The target is a DUF7681 family protein from Enterobacter soli, and the sequence used here may be just one domain of it. The site is a helical surface with a mixture of charged, polar and hydrophobic side chains.

Target sequence: MDRLKPNKKYNDEKHNLTARQKNSIARLREISRQFLGQLDKLGSDDADQFWLEIARTDIQTACNAACRAVENSDKTDE

The binder is a nanobody with three binding loops, CDR1, CDR2 and CDR3, held on a framework.

Starting sequence: QVQLVESGGGLVRTGGSLRLSCAASGSSSSIIFFKWYRQAPGLQREWIATIHIGKPNVYASSVEGRFTGSRENEETVYLYLNNLEPEDTAVYYCEVADKKSRALYWGQGTQVTVSS

The predicted pose of the binder on its target:
Amino acid sequence: MDRLKPNKKYNDEKHNLTARQKNSIARLREISRQFLGQLDKLGSDDADQFWLEIARTDIQTACNAACRAVENSDKTDE
Amino acid sequence: QVQLVESGGGLVRTGGSLRLSCAASGSSSSIIFFKWYRQAPGLQREWIATIHIGKPNVYASSVEGRFTGSRENEETVYLYLNNLEPEDTAVYYCEVADKKSRALYWGQGTQVTVSS
């Protein structure tokens, strides 16, 4: 990703995702939802809430990064 | 042990901008992340942004491209709200995870109201 381009407006080309990209993103988001669901079950079993919040945050961050990787593969280097 | 104060909310027109701040005192250099949430009346709290020390910021899809987080220092973060819409009306809360105390902290929130 080019750091010299200010992209604050969320560039319009994000809407040009291929079907393969969309499917990959959907699968990644579903895996993240399932992981978060398991963390929610642990929350009712007296698990350490601090570490659960860390885990919840980390999976959300990882999913977002992976989705960005999929999105950016078609914009710069096909 | 950690105290959080959110500020910067207010009344703004559609299309306007605000800068929210979250100041955490009593936890120098042990904060792992700041999170921003918002809650509109009658709805569940919605996560909107994470400002992680040493990692890229992460945003919910509902605000990505319009909201930008930045860290002023280890105890203070900002959330820049741009192109605000009436649907962004909510109380905005900051949460921190503090490694030293192994605890989560949150503030009382700051009201953002976007008028047409």

All structures here are modelled, so read every effect on binding as a prediction, not a measurement. Residues are numbered sequentially along each chain, without an antibody numbering scheme. Changes are always in the binder, and target residues are marked as such. Each design is built on and compared with the working design, the best so far. At first this is the starting nanobody, which has no reliable placement on the target and so no contacts to assign.

Q: For predicted binding, is T50->S, which removes a methyl group in CDR2, an upgrade or a downgrade?

A: Neither; a sideways move. The nanobody still has no reliable placement, and the change is not kept.

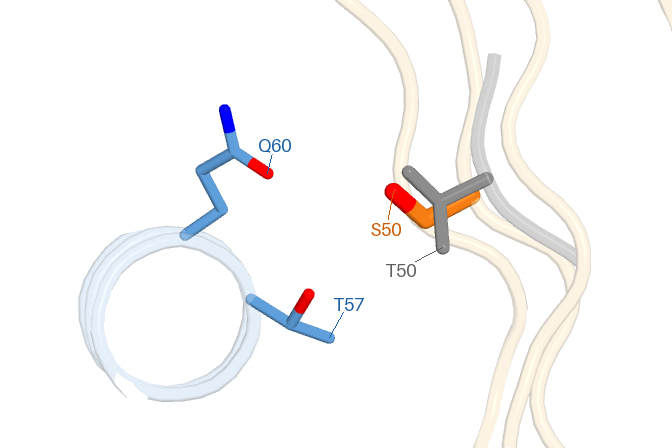
T50->S near target T57 and Q60, with the old side chain gray, the new one orange and the target's residues blue. Throughout, dashed lines are the polar contacts of just the one model drawn; some don't hold up in repeat predictions, and the text doesn't count them.

Q: Would you call K35->S/R102->M/A103->W/L104->H, one change in CDR1 and three in CDR3, a gain or a loss for predicted binding?

A: Seemingly a loss. Two positive charges go and a bulky ring arrives, but without a trustworthy pose no single change can be blamed.

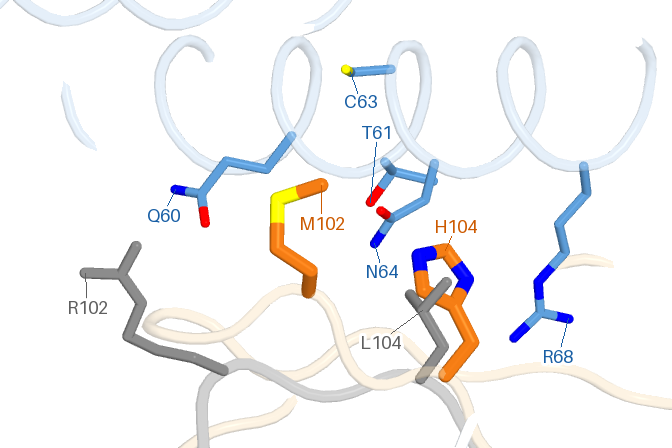
R102->M and L104->H near target Q60, T61, N64 and R68, with the old binder laid onto the new pose.

Q: Does F33->L/K35->E/V58->P, in CDR1 and CDR2, improve predicted binding?

A: No, it makes it worse. The design loses an aromatic ring, reverses a charge and constrains the backbone with proline. Its placement stays uncertain, so contacts offer no explanation.

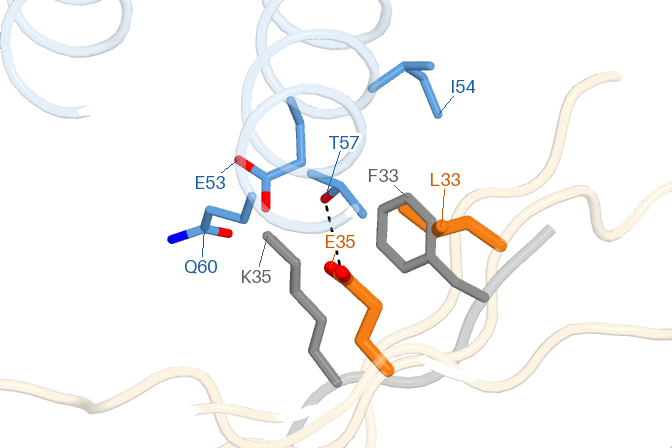
K35->E and F33->L beside target E53, I54, T57 and Q60.

Q: Is I31->F/H52->N, in CDR1 and CDR2, predicted to strengthen or weaken binding?

A: Neither; predicted binding stays about the same. A larger hydrophobic residue at 31 and a small amide at 52 leave the pose unsettled, and neither is kept.

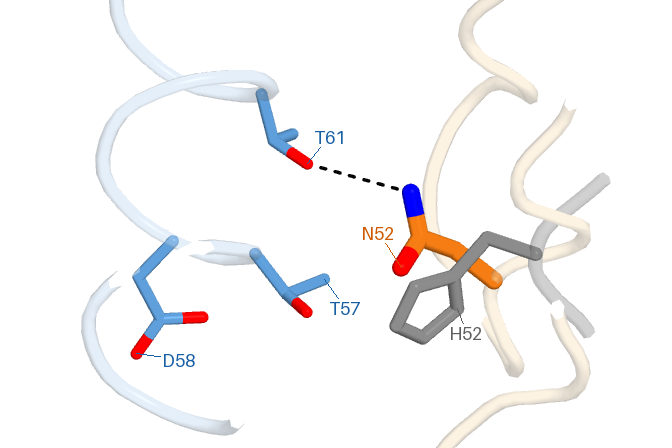
H52->N beside target T57, D58 and T61.

Q: Is predicted binding lost with I32->M/K35->F in CDR1 together with E95->K/D98->L in CDR3?

A: Yes, it declines, again with no dependable pose. Every design that has fallen back so far replaces K35. That hints at a role for the lysine, although other changes have always come with it.

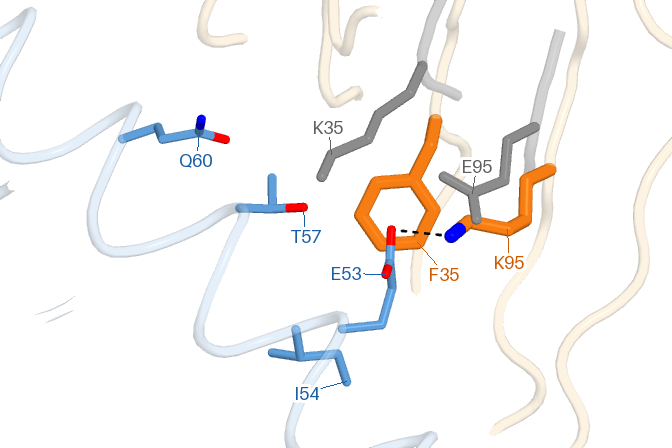
K35->F and E95->K beside target E53, I54, T57 and Q60.

Q: Is R102->K, an exchange of positive side chains in CDR3, a predicted upgrade or downgrade?

A: Neither. The charge is unchanged and the placement remains in doubt, so the starting nanobody is still the working design.

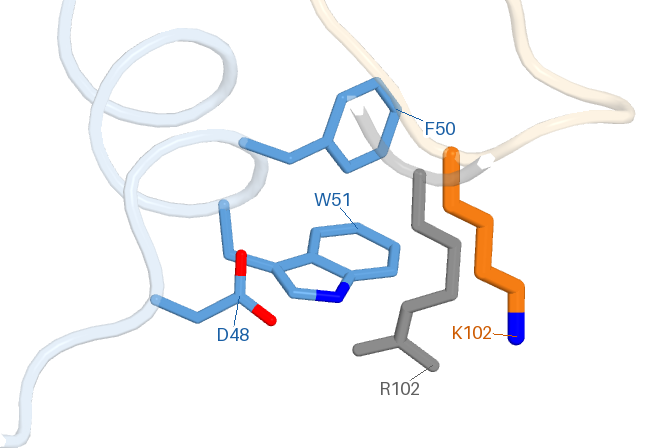
R102->K near target D48, F50 and W51.

Q: In your view, is H52->F in CDR2 with K99->M/A103->R in CDR3 a gain or a loss for predicted binding?

A: Seemingly a gain, and a credible pose appears. F52 rests against target T57, M99 lies against target F50, and R103 only grazes that ring. Replacing a polar and a charged residue with hydrophobic ones plausibly suits the threonine's methyl group and the aromatic ring, though the credit cannot be divided. This becomes the working design.

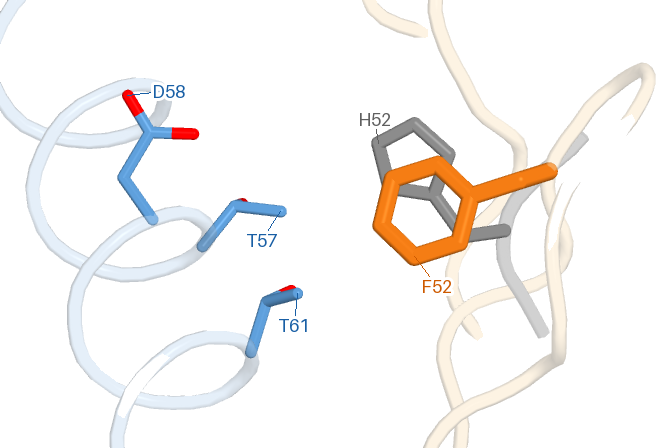
H52->F beside target T57, D58 and T61.

Q: Does E95->D/D98->G in CDR3 improve predicted binding? E95 sits against target E53, bringing like charges together, and D98 just brushes target F50.

A: No, it makes it far worse, and the pose becomes unreliable. Aspartate keeps the negative charge on a shorter side chain, while glycine may loosen the loop. Either could be responsible.

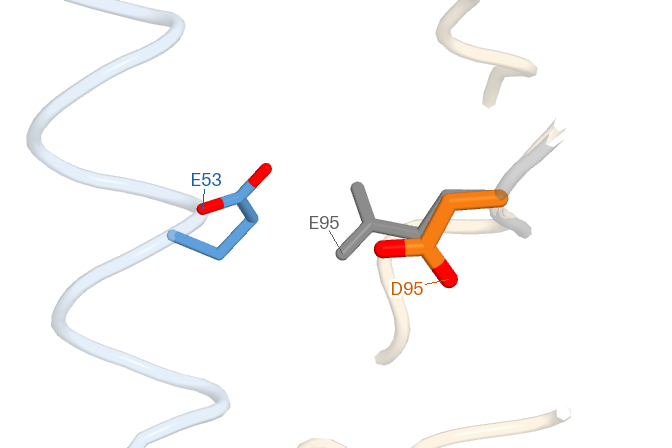
E95->D beside target E53, with the variant laid onto the earlier design's pose.

Q: Is R102->K predicted to strengthen or weaken binding in this background, where R102 rests on target F50?

A: Neither; predicted binding stays about the same. The pose shifts and K102 reaches both target F50 and W51. The extra contact brings no clear benefit, and the change is not kept.

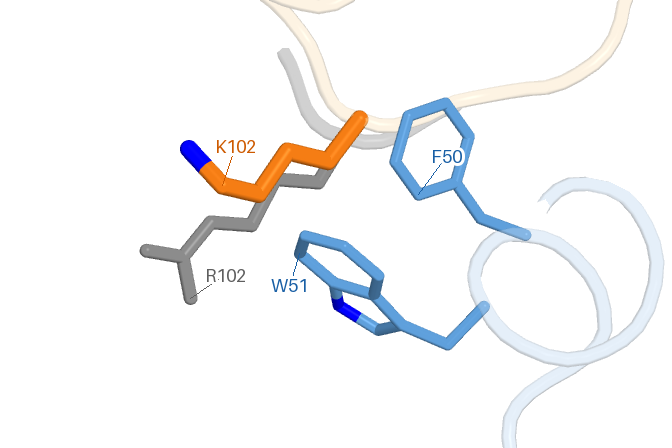
R102->K beside target F50 and W51.

Q: Is predicted binding lost with E95->L/R102->K? In the working design, acidic E95 lies against acidic target E53, and R102 touches target F50.

A: No, it is gained. L95 still contacts target E53 but carries no charge, K102 touches target F50 and W51, and binder K35 gains a hydrogen bond to target Q60. Since R102->K alone was about neutral, E95->L is the likelier source, probably because it removes repulsion while still filling the space. Both changes enter the working design.

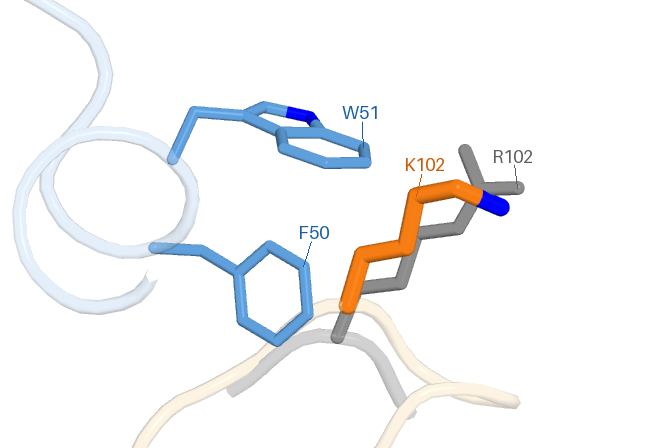
R102->K, made together with E95->L, beside target F50 and W51.

Q: For predicted binding, is F33->Y/V58->Y an upgrade or a downgrade? F33 in CDR1 lies across target E53, I54 and T57, and V58 in CDR2 meets target T61 and N64.

A: A large downgrade, with no credible pose left. A hydroxyl added at 33 may be hard to bury, and a ring at 58 may be too big for the space valine fills. The pair does not tell us which matters more.

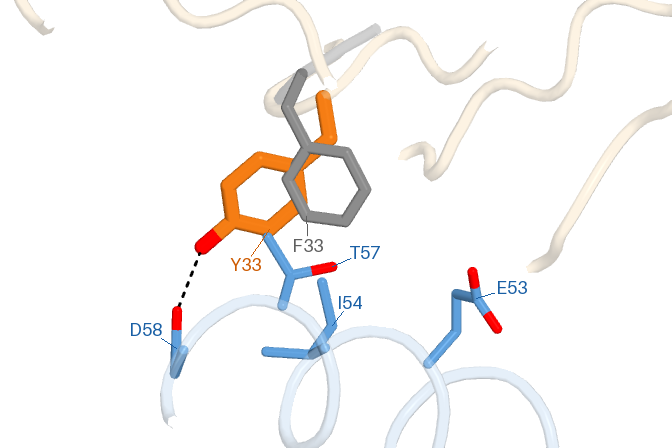
F33->Y beside target E53, I54, T57 and D58.

Q: Would you judge F52->N/L95->E/K102->R/R103->A a gain or a loss for predicted binding? F52 contacts target T57, L95 target E53, and K102 target F50 and W51, while R103 skims target F50.

A: Seemingly a heavy loss. The pose shifts, and although N52 makes a hydrogen bond to target T61, the packing of position 52 on target T57 is gone. E95 restores the like-charge pairing with target E53, R102 touches only target F50, and A103 hardly reaches it. Binder K35 also loses its hydrogen bond to target Q60. Renewed repulsion and lost hydrophobic contact are plausible causes, and the new hydrogen bond does not make up the loss.

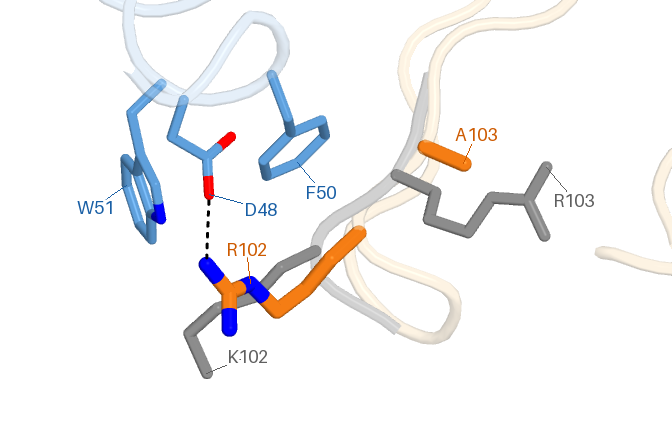
K102->R and R103->A near target D48, F50 and W51.

Q: Does S28->T improve predicted binding? S28 is in CDR1 and has no lasting contact with the target.

A: Yes. T28 has no lasting contact either, and binder I32 even stops touching target F50, so the contacts do not explain the gain. The branched side chain might influence the loop's shape. T28 joins the working design.

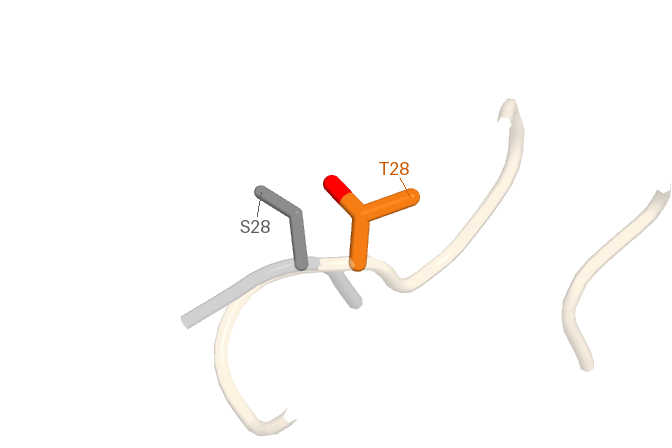
S28->T, with no target residue close enough to be drawn.

Q: Is K35->G predicted to strengthen or weaken binding? K35 in CDR1 forms a salt bridge with target E53, hydrogen-bonds to target T57 and Q60, and also lies against that threonine.

A: Predicted to weaken it greatly. G35 makes no stable contact, and the pose moves. This single change isolates the lysine, whose long chain and positive tip appear to tie together one acidic and two polar target residues. It also fits the earlier declines in designs carrying serine, glutamate or phenylalanine here.

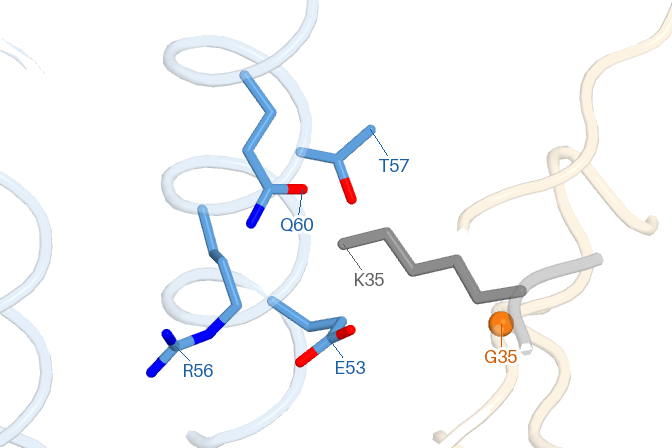
K35->G beside target E53, R56, T57 and Q60.

Q: Is predicted binding lost with F33->M/F52->Y/Y59->W/L95->G? F33 covers target E53, I54 and T57, F52 meets target T57, and L95 meets target E53. Y59 in CDR2 has no regular partner on the target.

A: Yes, it declines sharply, and the placement is no longer reliable. Three packing residues change at once: 33 loses its ring, 52 gains a hydroxyl and 95 loses its side chain. Disrupted packing around target E53 and T57 is a reasonable guess, but no one change is isolated.

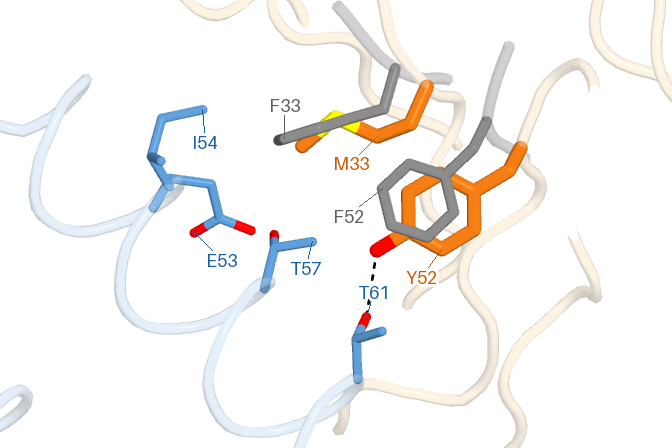
F33->M and F52->Y beside target E53, I54, T57 and T61.

Q: Is T50->S/G54->D/N57->T in CDR2 with D98->N in CDR3 a predicted upgrade or downgrade? Binder T50 lightly touches target T57 and Q60, and D98 brushes target F50. G54 and N57 make no consistent contact.

A: An upgrade. The pose shifts, yet S50 and N98 keep the same faint contacts, and binder D54 and T57 make no lasting ones. The contacts give no clear reason, though the loops may simply seat better. All four changes pass into the working design.

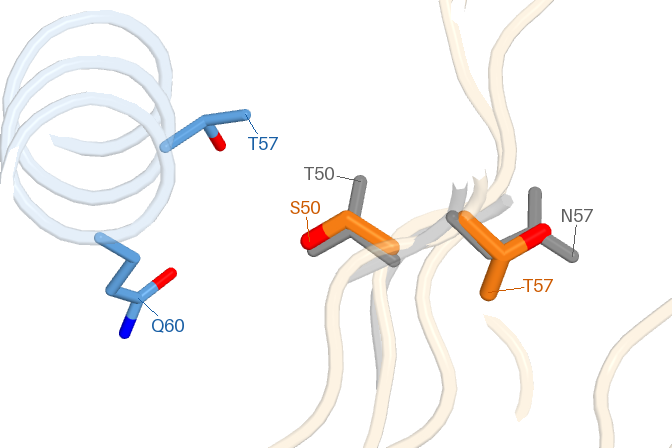
T50->S and N57->T near target T57 and Q60.

Q: Do you expect S50->T/K102->R/L104->F to be a gain or a loss for binding? S50 grazes target T57 and Q60, K102 contacts target F50 and W51, and L104 in CDR3 rests on target Q49, F50 and E53.

A: Seemingly a large loss in predicted binding. The pose shifts, binder T50 grazes only target T57, R102 no longer reaches target W51, and binder A97 comes away from target F50. F104 keeps the leucine's partners, but its bulk may displace CDR3. It is a natural suspect because the exchanges at 50 and 102 were each about neutral alone, although in earlier backgrounds.

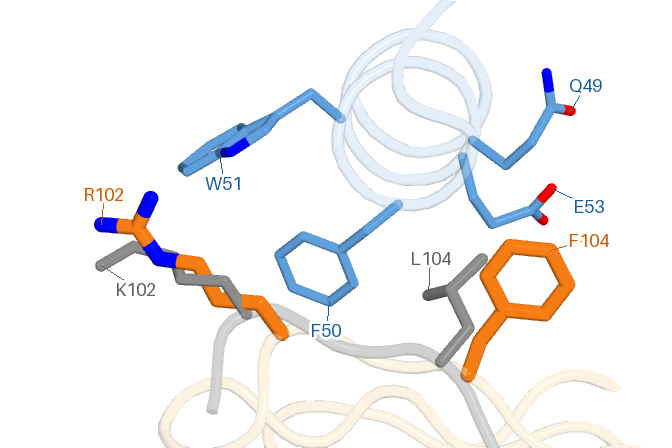
L104->F and K102->R beside target Q49, F50, W51 and E53.

Q: Does V58->I improve predicted binding? V58 sits in CDR2 against target T61 and N64.

A: No, it makes it worse. I58 keeps both partners and adds target Q60, while binder K55 gains contact with target T61 and K35 with target T57. However, K35 loses its hydrogen bond to target Q60. The extra carbon may crowd that glutamine, trading a well-placed polar interaction for less useful packing.

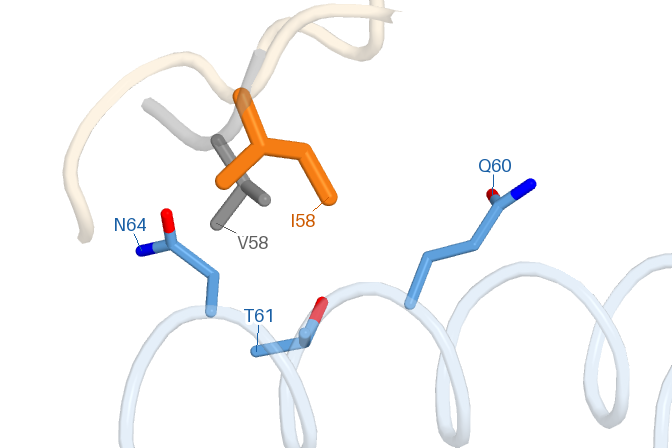
V58->I beside target Q60, T61 and N64.

The best design overall is the working design reached with T50->S/G54->D/N57->T/D98->N. It also carries H52->F/K99->M/A103->R, E95->L/R102->K and S28->T. Its predicted binding is far better than that of the starting nanobody, though confidence in the modelled interface is only moderate.

Final sequence: QVQLVESGGGLVRTGGSLRLSCAASGSTSSIIFFKWYRQAPGLQREWIASIFIDKPTVYASSVEGRFTGSRENEETVYLYLNNLEPEDTAVYYCLVANMKSKRLYWGQGTQVTVSS

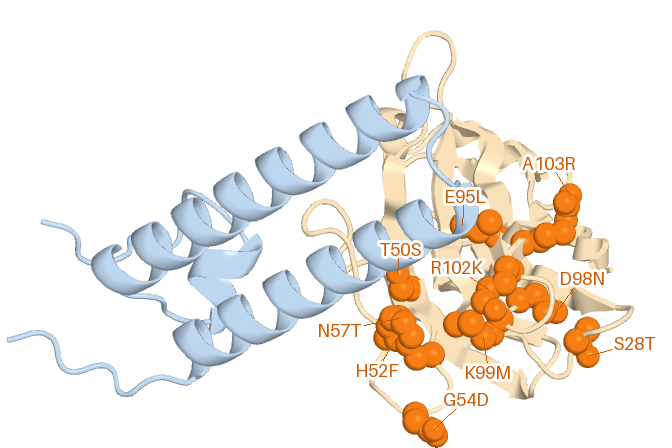
The whole final complex, with the target pale blue, the binder pale orange and the side chains that differ from the start as orange spheres.

Around target E53, T57 and Q60, the predictions favor a long, positive side chain at binder position 35, with lysine supplying the salt bridge and hydrogen bonds. They also favor an uncharged, space-filling leucine at 95. Phenylalanines at 33 and 52 cover target T57, with F33 extending to target E53 and I54, and a compact valine at 58 suits target T61 and N64.

At target F50, the predictions favor nonpolar contact from binder A97, M99 and L104, with K102 also reaching target W51. Framework residues, none of them varied, complete the interface: Y37 hydrogen-bonds to target E53, W47 rests on target Q60, and E64 forms a salt bridge with target R68.

The predictions argue against removing K35, placing an acid beside target E53, or enlarging V58. Replacing F33 or F52 and enlarging L104 also look risky, although that evidence comes from combined changes. Extra contacts alone are a poor guide to predicted binding here, especially when they cost the hydrogen bond from binder K35 to target Q60.